# Designing a minibinder against a YafO family toxin

The target is a type II toxin-antitoxin system YafO family toxin from Enterobacterales.

Target sequence: MARVSIHSSLNNSAFIQGLARELSLYLNGISLSGRLGRNGGFERNNSAQTSGILKIHFKAPGEGFWTDAMRQSTRTSNNYIVYARHWDKADAFQIIAVIAPDAHETADALLPRIIDITEQDFHSLSESQIDRLEHY

Starting binder: MRVSIPLRDGTYFNVEYPGPDDPNHRATAAVSPPADEPPGGVLVIRFPRPVTTREELERRSRAFARAFGFPVAD

Backbone model:
């Protein structure tokens, strides 16, 4: 079962907590919220792939949701949730960054910082530390 | 330009903005822990118009923090 936490610098946000809950449902194969869209990785960046960095498009506060009729692959926006899969605990994921707007133009420039944060603050965690995180 | 927006739990929503002369007009934000400068996650803010004063940056940053559900102090 996938477990989704939020990096402590973003954890205080009720909106991002809602995104984390919806991401958890998506990663567990339960449902796809109308607020979540096209998923993917950063295939052109080997370091991001090695660090397990992923992205999913989302609807920012005040934006209208995608309808159920729209296939996930067509649900594109200029807003990304950037999250990571833990290198050792394959069921553990964490939201590291939220980029809104201009995610398509911005994300590649931010990847070195996102990778550093992931390595220092998430990949370094032991299994017991991961178990103690708040999961959504 | 930099502003720090106090949150109700005693932390800060910190915003760094390169200024109106940067053509991208993007700010980055993260909540700092009480004891250390955060190597934090990244929240990116783009303003629809250039922000020219610290007072305006503070007002817009508060509005953004509220929209994203951060517990902004009064």
């Amino acid at each position: 079962m996938a477990r989704v936490s939020i990096h402590s610098s973003l954890n205080n946000s009720a909106f991002i907590q809602g995104l984390a809950r919806e991401l958890s449902l998506y990663l567990n194969g339960i449902s796809l919220s109308g607020r979540l869209g096209r998923n993917g990785g950063f295939e052109r960046n080997n370091s991001a792939q090695t660090s397990g960095i992923l992205k999913i498009h989302f609807k920012a506060p005040g934006e209208g949701f995608w309808t159920d009729a729209m296939r996930q692959s067509t649900r594109t926006s200029n807003n990304y949730i950037v999250y990571a899969r833990h290198w050792d605990k394959a069921d553990a994921f964490q939201i590291i960054a939220v980029i809104a707007p201009d995610a398509h133009e911005t994300a590649d420039a931010l990847l070195p910082r996102i990778i550093d944060i992931t390595e220092q603050d998430f990949h370094s965690l032991s299994e017991s530390q991961i178990d103690r995180l708040e999961h959504y | 330009m930099r502003v720090s927006i106090p949150l109700r739990d005693g932390t800060y929503f910190n915003v760094e903005y390169p200024g109106p002369d940067d053509p991208n007009h993007r700010a980055t934000a993260a909540v700092s822990p009480p004891a250390d400068e955060p190597p934090g996650g990244v929240l990116v803010i783009r303003f629809p118009r250039p922000v020219t004063t610290r007072e305006e940056l503070e007002r817009r940053s508060r509005a953004f923090a509220r929209a994203f559900g951060f517990p902004v102090a009064d």

All structures and effects here come from comparing computed models, and none is measured.

## The binder's helix and the loops at the interface

When you put F68W into the binder, predicted affinity holds. In the binder's helix, Phe68 rests against the target's Phe15 and Pro61, and the larger Trp68 also reaches Ile16, Phe58, Val98 and Ala100. The wider contact brings no clear benefit, so the starting design remains the reference, the best design so far.

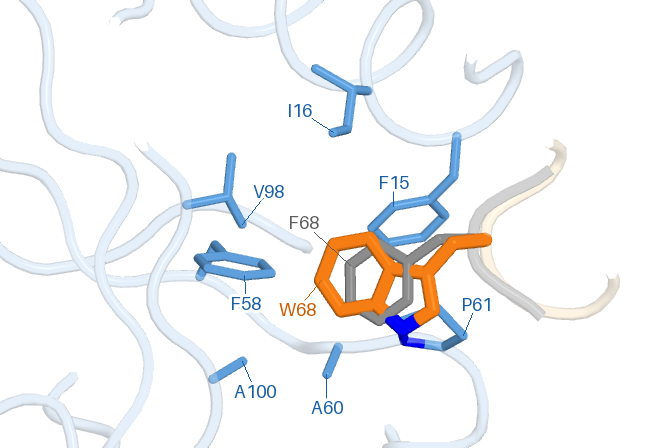
F68W among target Phe15, Phe58, Pro61 and Val98, with the old side chain gray, the new one orange and target residues blue. Throughout, dashed lines are the polar contacts of just the one model drawn; only those that persist from model to model count as bonds in the text.

Together, D9Q, P39T and F70Q render the binder far less potent in the prediction. In the reference's loops, Asp9 hydrogen-bonds to target Asn12, Pro39 grazes the target, and Phe70 covers target Asn12 and Ser13. The variant cannot be placed reliably, so losing the aromatic ring is only one possible cause.

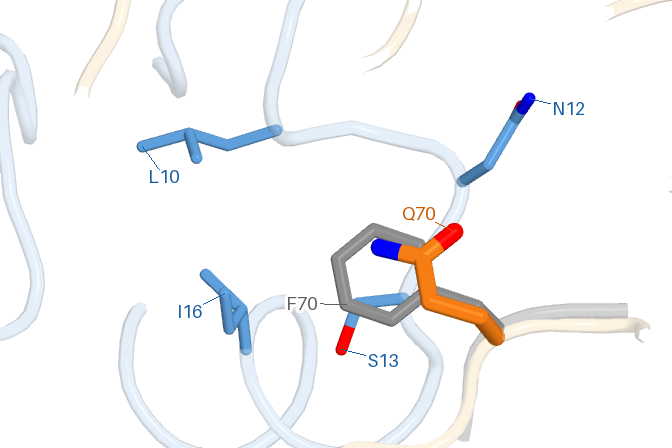
F70Q beside target Leu10, Asn12, Ser13 and Ile16.

## The paired strand and the helix

Looking at G40R with V42L, the predicted verdict is favorable. Binder Arg40 forms a salt bridge with target Asp121, which glycine cannot do. On the binder strand that pairs with the target, Leu42 keeps valine's contact with target Arg113 and adds Ala97, Leu110 and Ile114. Charge pairing, fuller hydrophobic packing or both may help, and this variant becomes the reference.

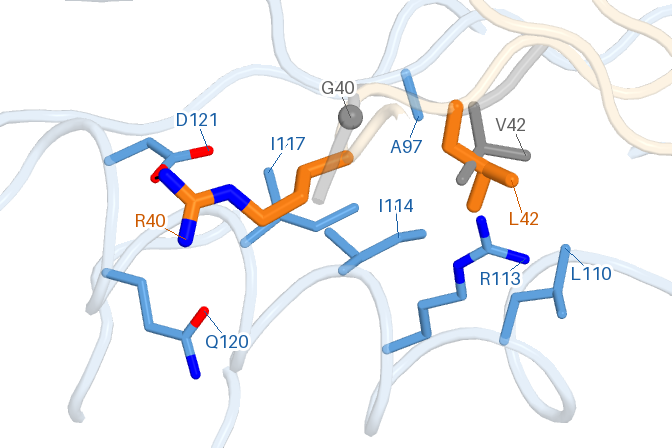
V42L and G40R with target Ala97, Leu110, Arg113, Ile114 and Asp121.

The modelled interaction of the T28L, A67R and F68W variant gains strength over the reference. Binder Arg67 lies against target Pro61, which alanine only brushed, while Trp68 adds target Ile16, Val98 and Ala100 and a backbone hydrogen bond with Phe15. Binder position 28 stays peripheral. Since F68W alone was neutral earlier, the gain may depend on the residues accompanying it. All three substitutions are carried forward.

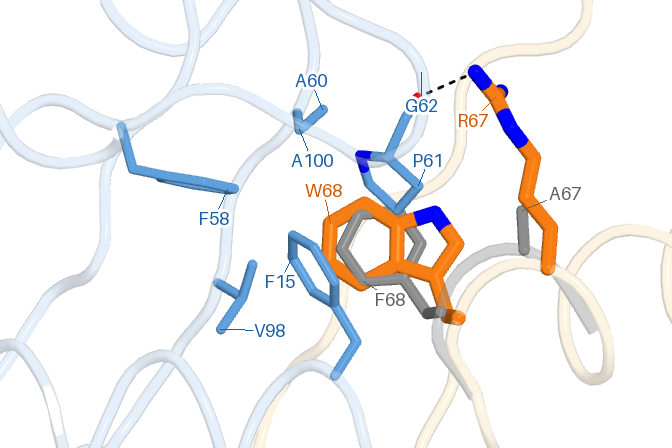
F68W and A67R near target Phe15, Phe58, Pro61 and Val98.

The way I see it, F64E is a predicted gain for binding. Neither residue at this binder helix position touches the target steadily. A backbone hydrogen bond between binder Val44 and target Ala100, lost in the previous step, returns, but the contacts do not explain why. Glu64 joins the reference.

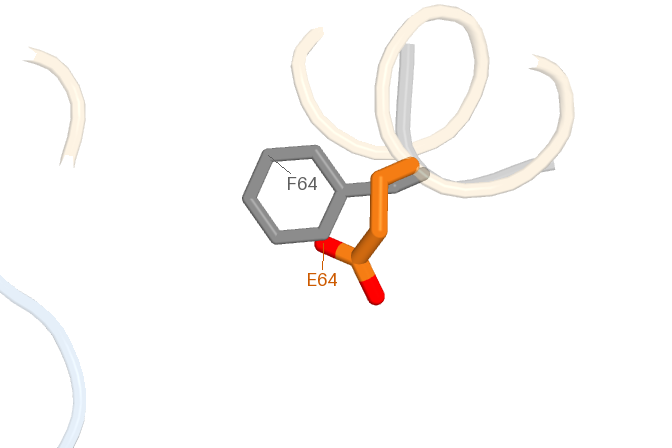
F64E, with no target residue close enough to draw.

## The rim and the central contacts

D9N with G69M leaves predicted binding flat against the reference. Binder Asn9 preserves the hydrogen bond to target Asn12, which evidently needs no charge. Binder Met69 keeps glycine's backbone bond to target Ala14 and adds packing against Ala14 and Phe15, without evident benefit. Neither is kept.

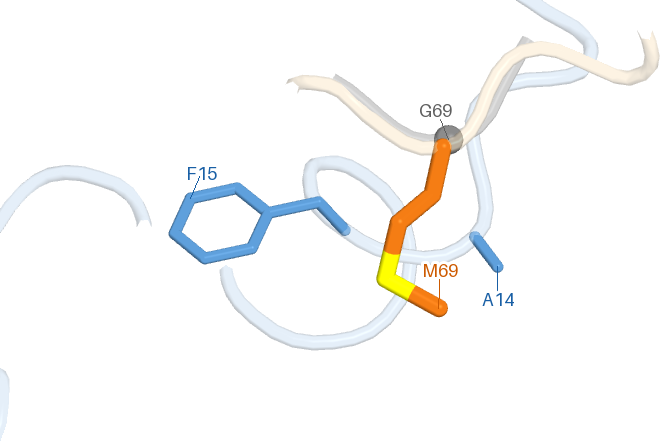
G69M beside target Ala14 and Phe15.

When you put N24R into the binder, expected affinity holds. This loop position goes from no steady contact to skimming target Ala109, which offers arginine no charge to pair with. The reference stands.

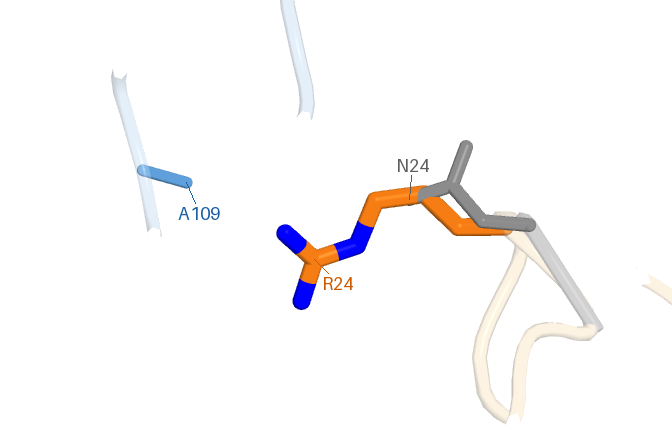
N24R near target Ala109.

G41V, V44I and W68K render the binder far less potent in the model, with no dependable bound arrangement. In the reference, Gly41 bonds through its backbone to target Ser9, Val44 pairs with target Val98 and Ala100, and Trp68 fills a hydrophobic pocket. Burying lysine's charge there is plausibly costly, though the other substitutions may contribute.

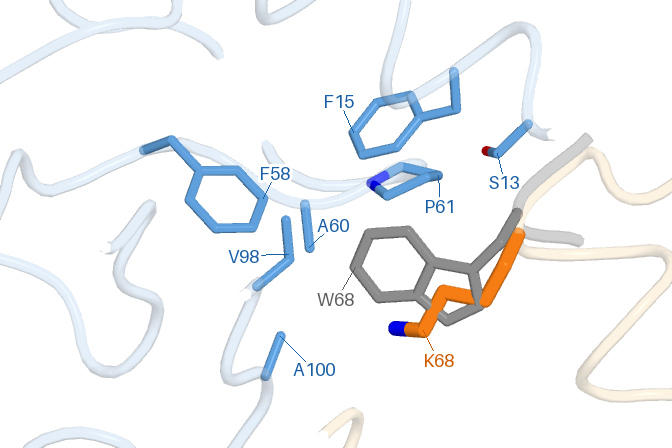
W68K among target Phe15, Phe58, Pro61 and Val98.

Looking at A30Q, the computed verdict is neutral. Alanine and glutamine both merely graze target Ser9. Elsewhere, binder Arg26 gains a salt bridge with target Glu105, while binder Gly41 loses its bond to Ser9. The reference keeps Ala30.

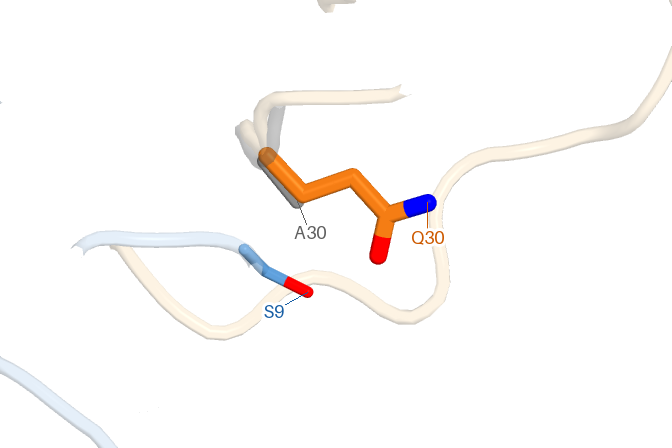
A30Q beside target Ser9.

The predicted interaction of the A29Y, L42Q and G69N variant loses strength against the reference. Binder Gln42 retains target Ala97 and Ile117 but gives up Arg113. Binder Tyr29 finds no steady partner, and Asn69 adds contact with target Ala14 and Phe15. A polar amide in leucine's largely nonpolar site is a likely cost, though it is not isolated here.

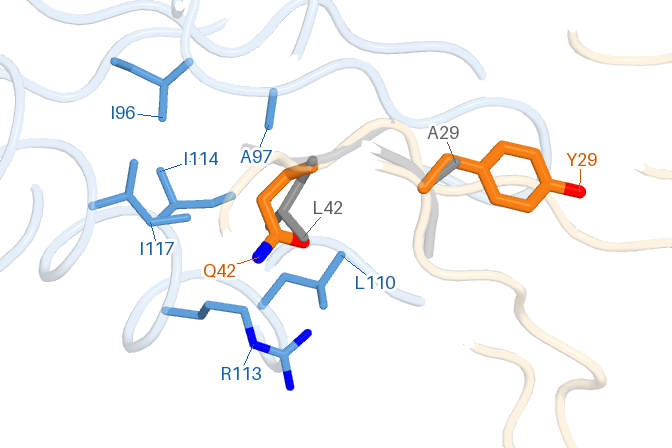
L42Q and A29Y with target Ala97, Leu110, Arg113 and Ile117.

As I see it, T52L with W68F is a predicted loss for binding. Binder position 52 makes no steady contact either way. The smaller Phe68 loses packing against target Ala100 and the backbone bond with Phe15, and binder Val44 loses its bond to Ala100. This suggests tryptophan is useful in the current reference, although T52L could act indirectly.

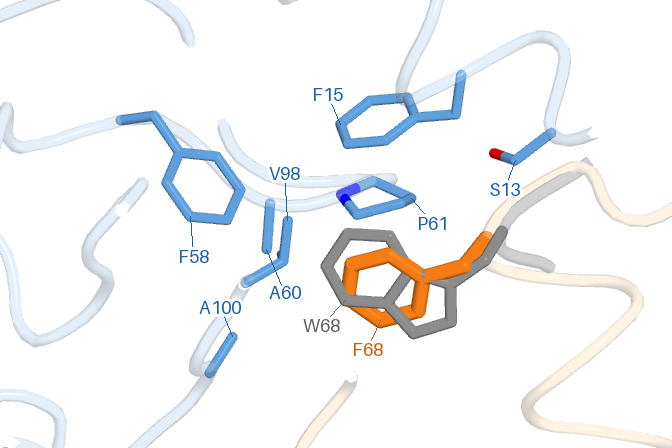
W68F among target Phe15, Phe58, Val98 and Ala100.

With D9I, V44R and R46K on the binder, computed binding is flat. Ile9 trades a hydrogen bond to target Asn12 for packing. Binder Arg44 preserves the backbone pairing and contact with target Ile99, probably through its aliphatic stem, and Lys46 preserves the salt bridge to target Asp102. The main interactions survive, and the reference is unchanged.

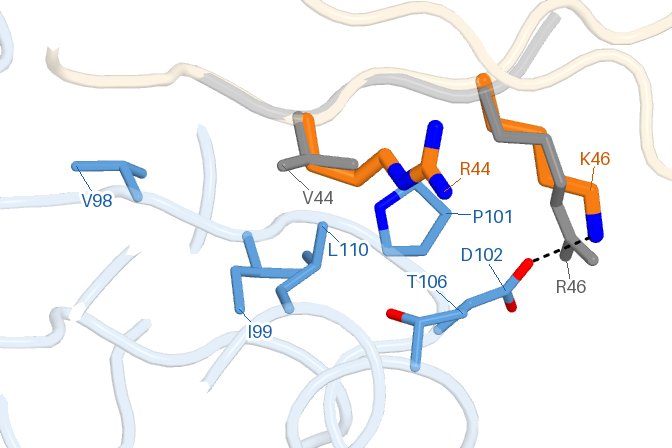
V44R and R46K along target Val98, Ile99, Pro101 and Asp102.

When you put P39E, I45W and W68Q into the binder, predicted affinity falls sharply. Positions 39 and 45 contact the target as before. Binder Gln68, however, keeps only the backbone bond to target Ser13 and loses all of tryptophan's packing, making the vacated pocket the likeliest explanation.

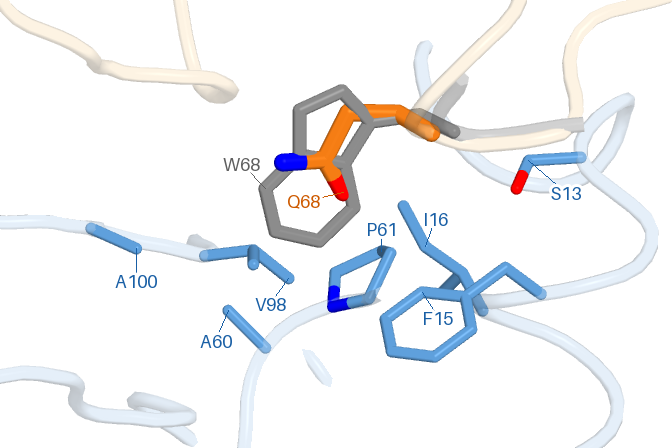
W68Q with target Ser13, Phe15, Pro61 and Val98.

## The groove between the target's strand and helix

L42M renders the binder neither more nor less potent in the prediction. Met42 keeps leucine's contacts, adds target Leu110 and Ile114, and makes a backbone bond with target Ile96. A flexible hydrophobic chain seems to serve about equally well, and the reference retains Leu42.

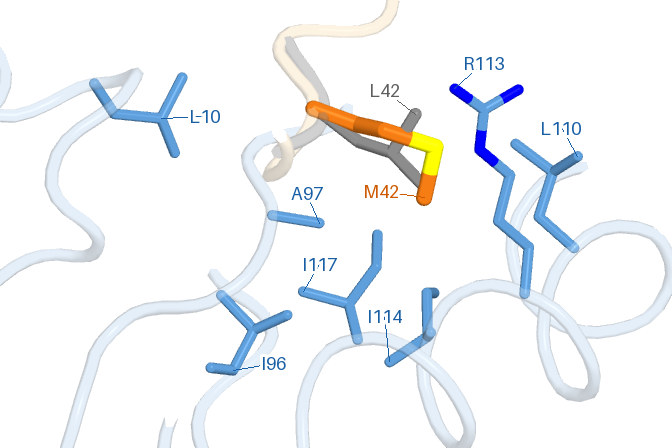
L42M among target Ile96, Ala97, Leu110, Ile114 and Ile117.

Looking at L42R, the predicted verdict is unfavorable. Binder Arg42 leaves target Ala97 and Arg113, instead hydrogen-bonding to His7 and Ser9 and forming a salt bridge with Asp121. Binder Gly41 and Val44 lose their backbone bonds to target Ser9 and Ala100, respectively. The new polar contacts apparently cannot repay the disturbed packing and pairing.

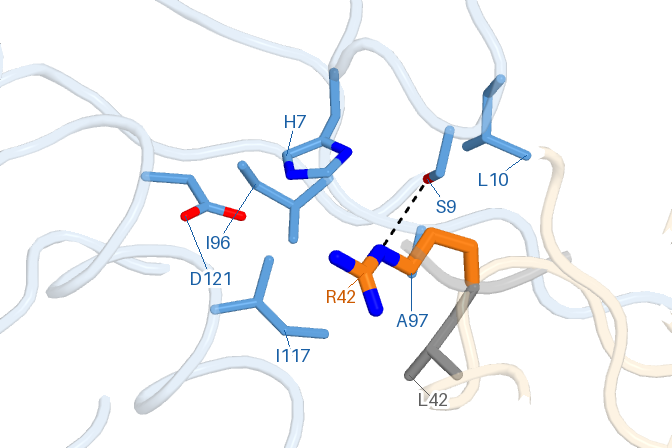
L42R with target His7, Ser9, Ala97 and Asp121.

The modelled interaction of the L28T variant keeps the strength of the reference. Binder Leu28 only brushes target Leu110 and Arg113, and threonine has no steady contact. This reversal suggests that T28L contributed little to the earlier gain alongside A67R and F68W. Leucine stays in the reference.

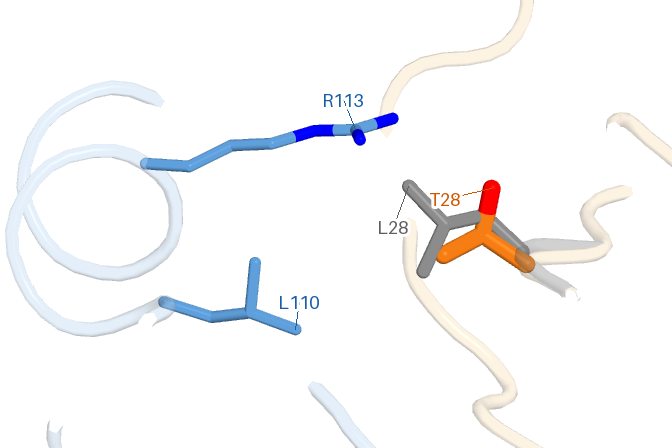
L28T near target Leu110 and Arg113.

The way I see it, combining A29L, V31L and L42F is a computed loss for binding. Binder Leu29 has no steady contact, while Leu31 keeps its hold on target Ser9 and adds Asn12. Binder Phe42 loses target Arg113. A rigid ring may fit this groove poorly, but the three effects cannot be separated.

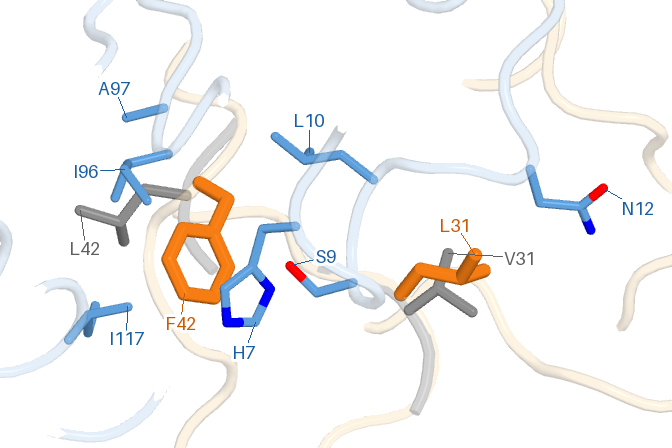
L42F and V31L with target Ser9, Asn12, Ala97 and Ile117.

P39Y with L42I leaves expected binding level with the reference. Binder Tyr39 keeps proline's backbone bond to target Arg113. Binder Ile42 retains leucine's packing and adds target Leu110, consistent with a groove that accepts several aliphatic shapes. Neither substitution is adopted.

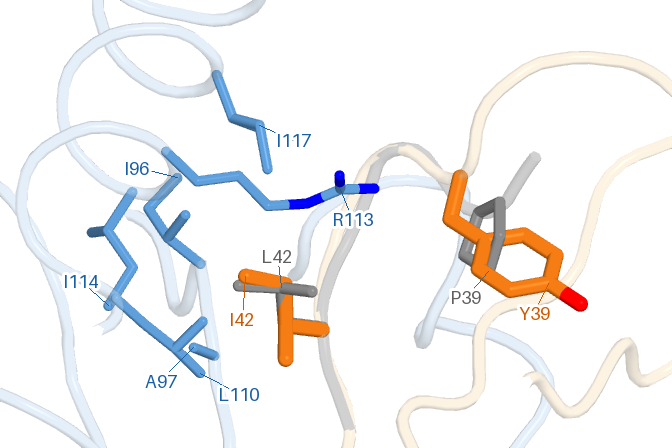
L42I and P39Y with target Ala97, Leu110, Arg113 and Ile117.

## The target's loops around Asn12 and Pro61

L28P, R67V and F70Q render the binder far less potent in the prediction, and no trustworthy complex emerges. In the reference, Arg67 rests on target Pro61 and bonds to its backbone, while Phe70 covers target Leu10, Asn12 and Ser13. Both variants containing F70Q fare very poorly, but neither isolates it, and proline could also disrupt the binder strand at position 28.

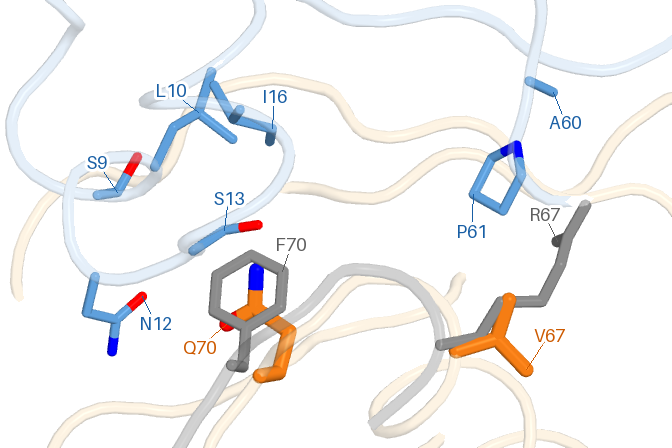
F70Q and R67V with target Leu10, Asn12, Ser13 and Pro61.

## The whole interface

The best design carries T28L, G40R, V42L, F64E, A67R and F68W. Its interface is modelled with confidence, and it is predicted to bind far better than the start.

Final binder: MRVSIPLRDGTYFNVEYPGPDDPNHRALAAVSPPADEPPRGLLVIRFPRPVTTREELERRSRAEARRWGFPVAD

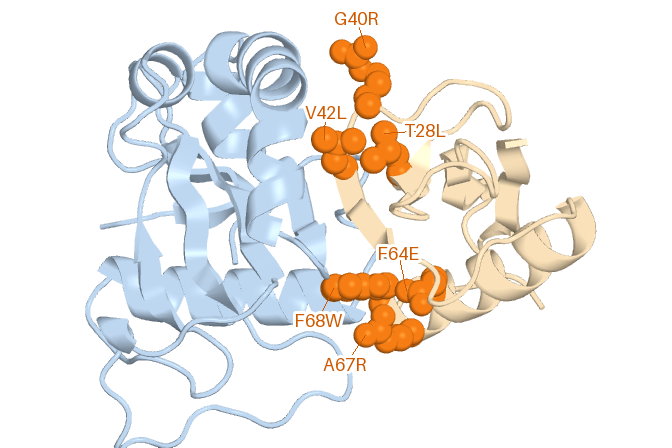
The final complex, with the target pale blue, the binder pale orange and side chains that differ from the start as orange spheres.

The predictions favor a binder strand whose positions 42 and 44 pair with the backbone of target Val98 and Ala100. Position 42 suits leucine, methionine or isoleucine, while position 44 appears to accept arginine as well as valine. In the binder's helix, they favor a large aromatic at 68, preferably tryptophan in the final setting, against target Phe15, Phe58, Pro61 and Val98.

Around this core, the favored binder has Arg40 facing target Asp121, a positive residue at 46 facing target Asp102, Arg67 on target Pro61, and Phe70 over target Asn12 and Ser13. Binder Glu64 is favored too, for reasons the contacts leave open.

The predictions argue against arginine at binder position 42. Less directly, from combined substitutions, they also discourage glutamine or phenylalanine there, lysine or glutamine at 68, and glutamine at 70. Extra contacts at the rim bring little predicted benefit, so preserving the strand pairing and hydrophobic packing comes first.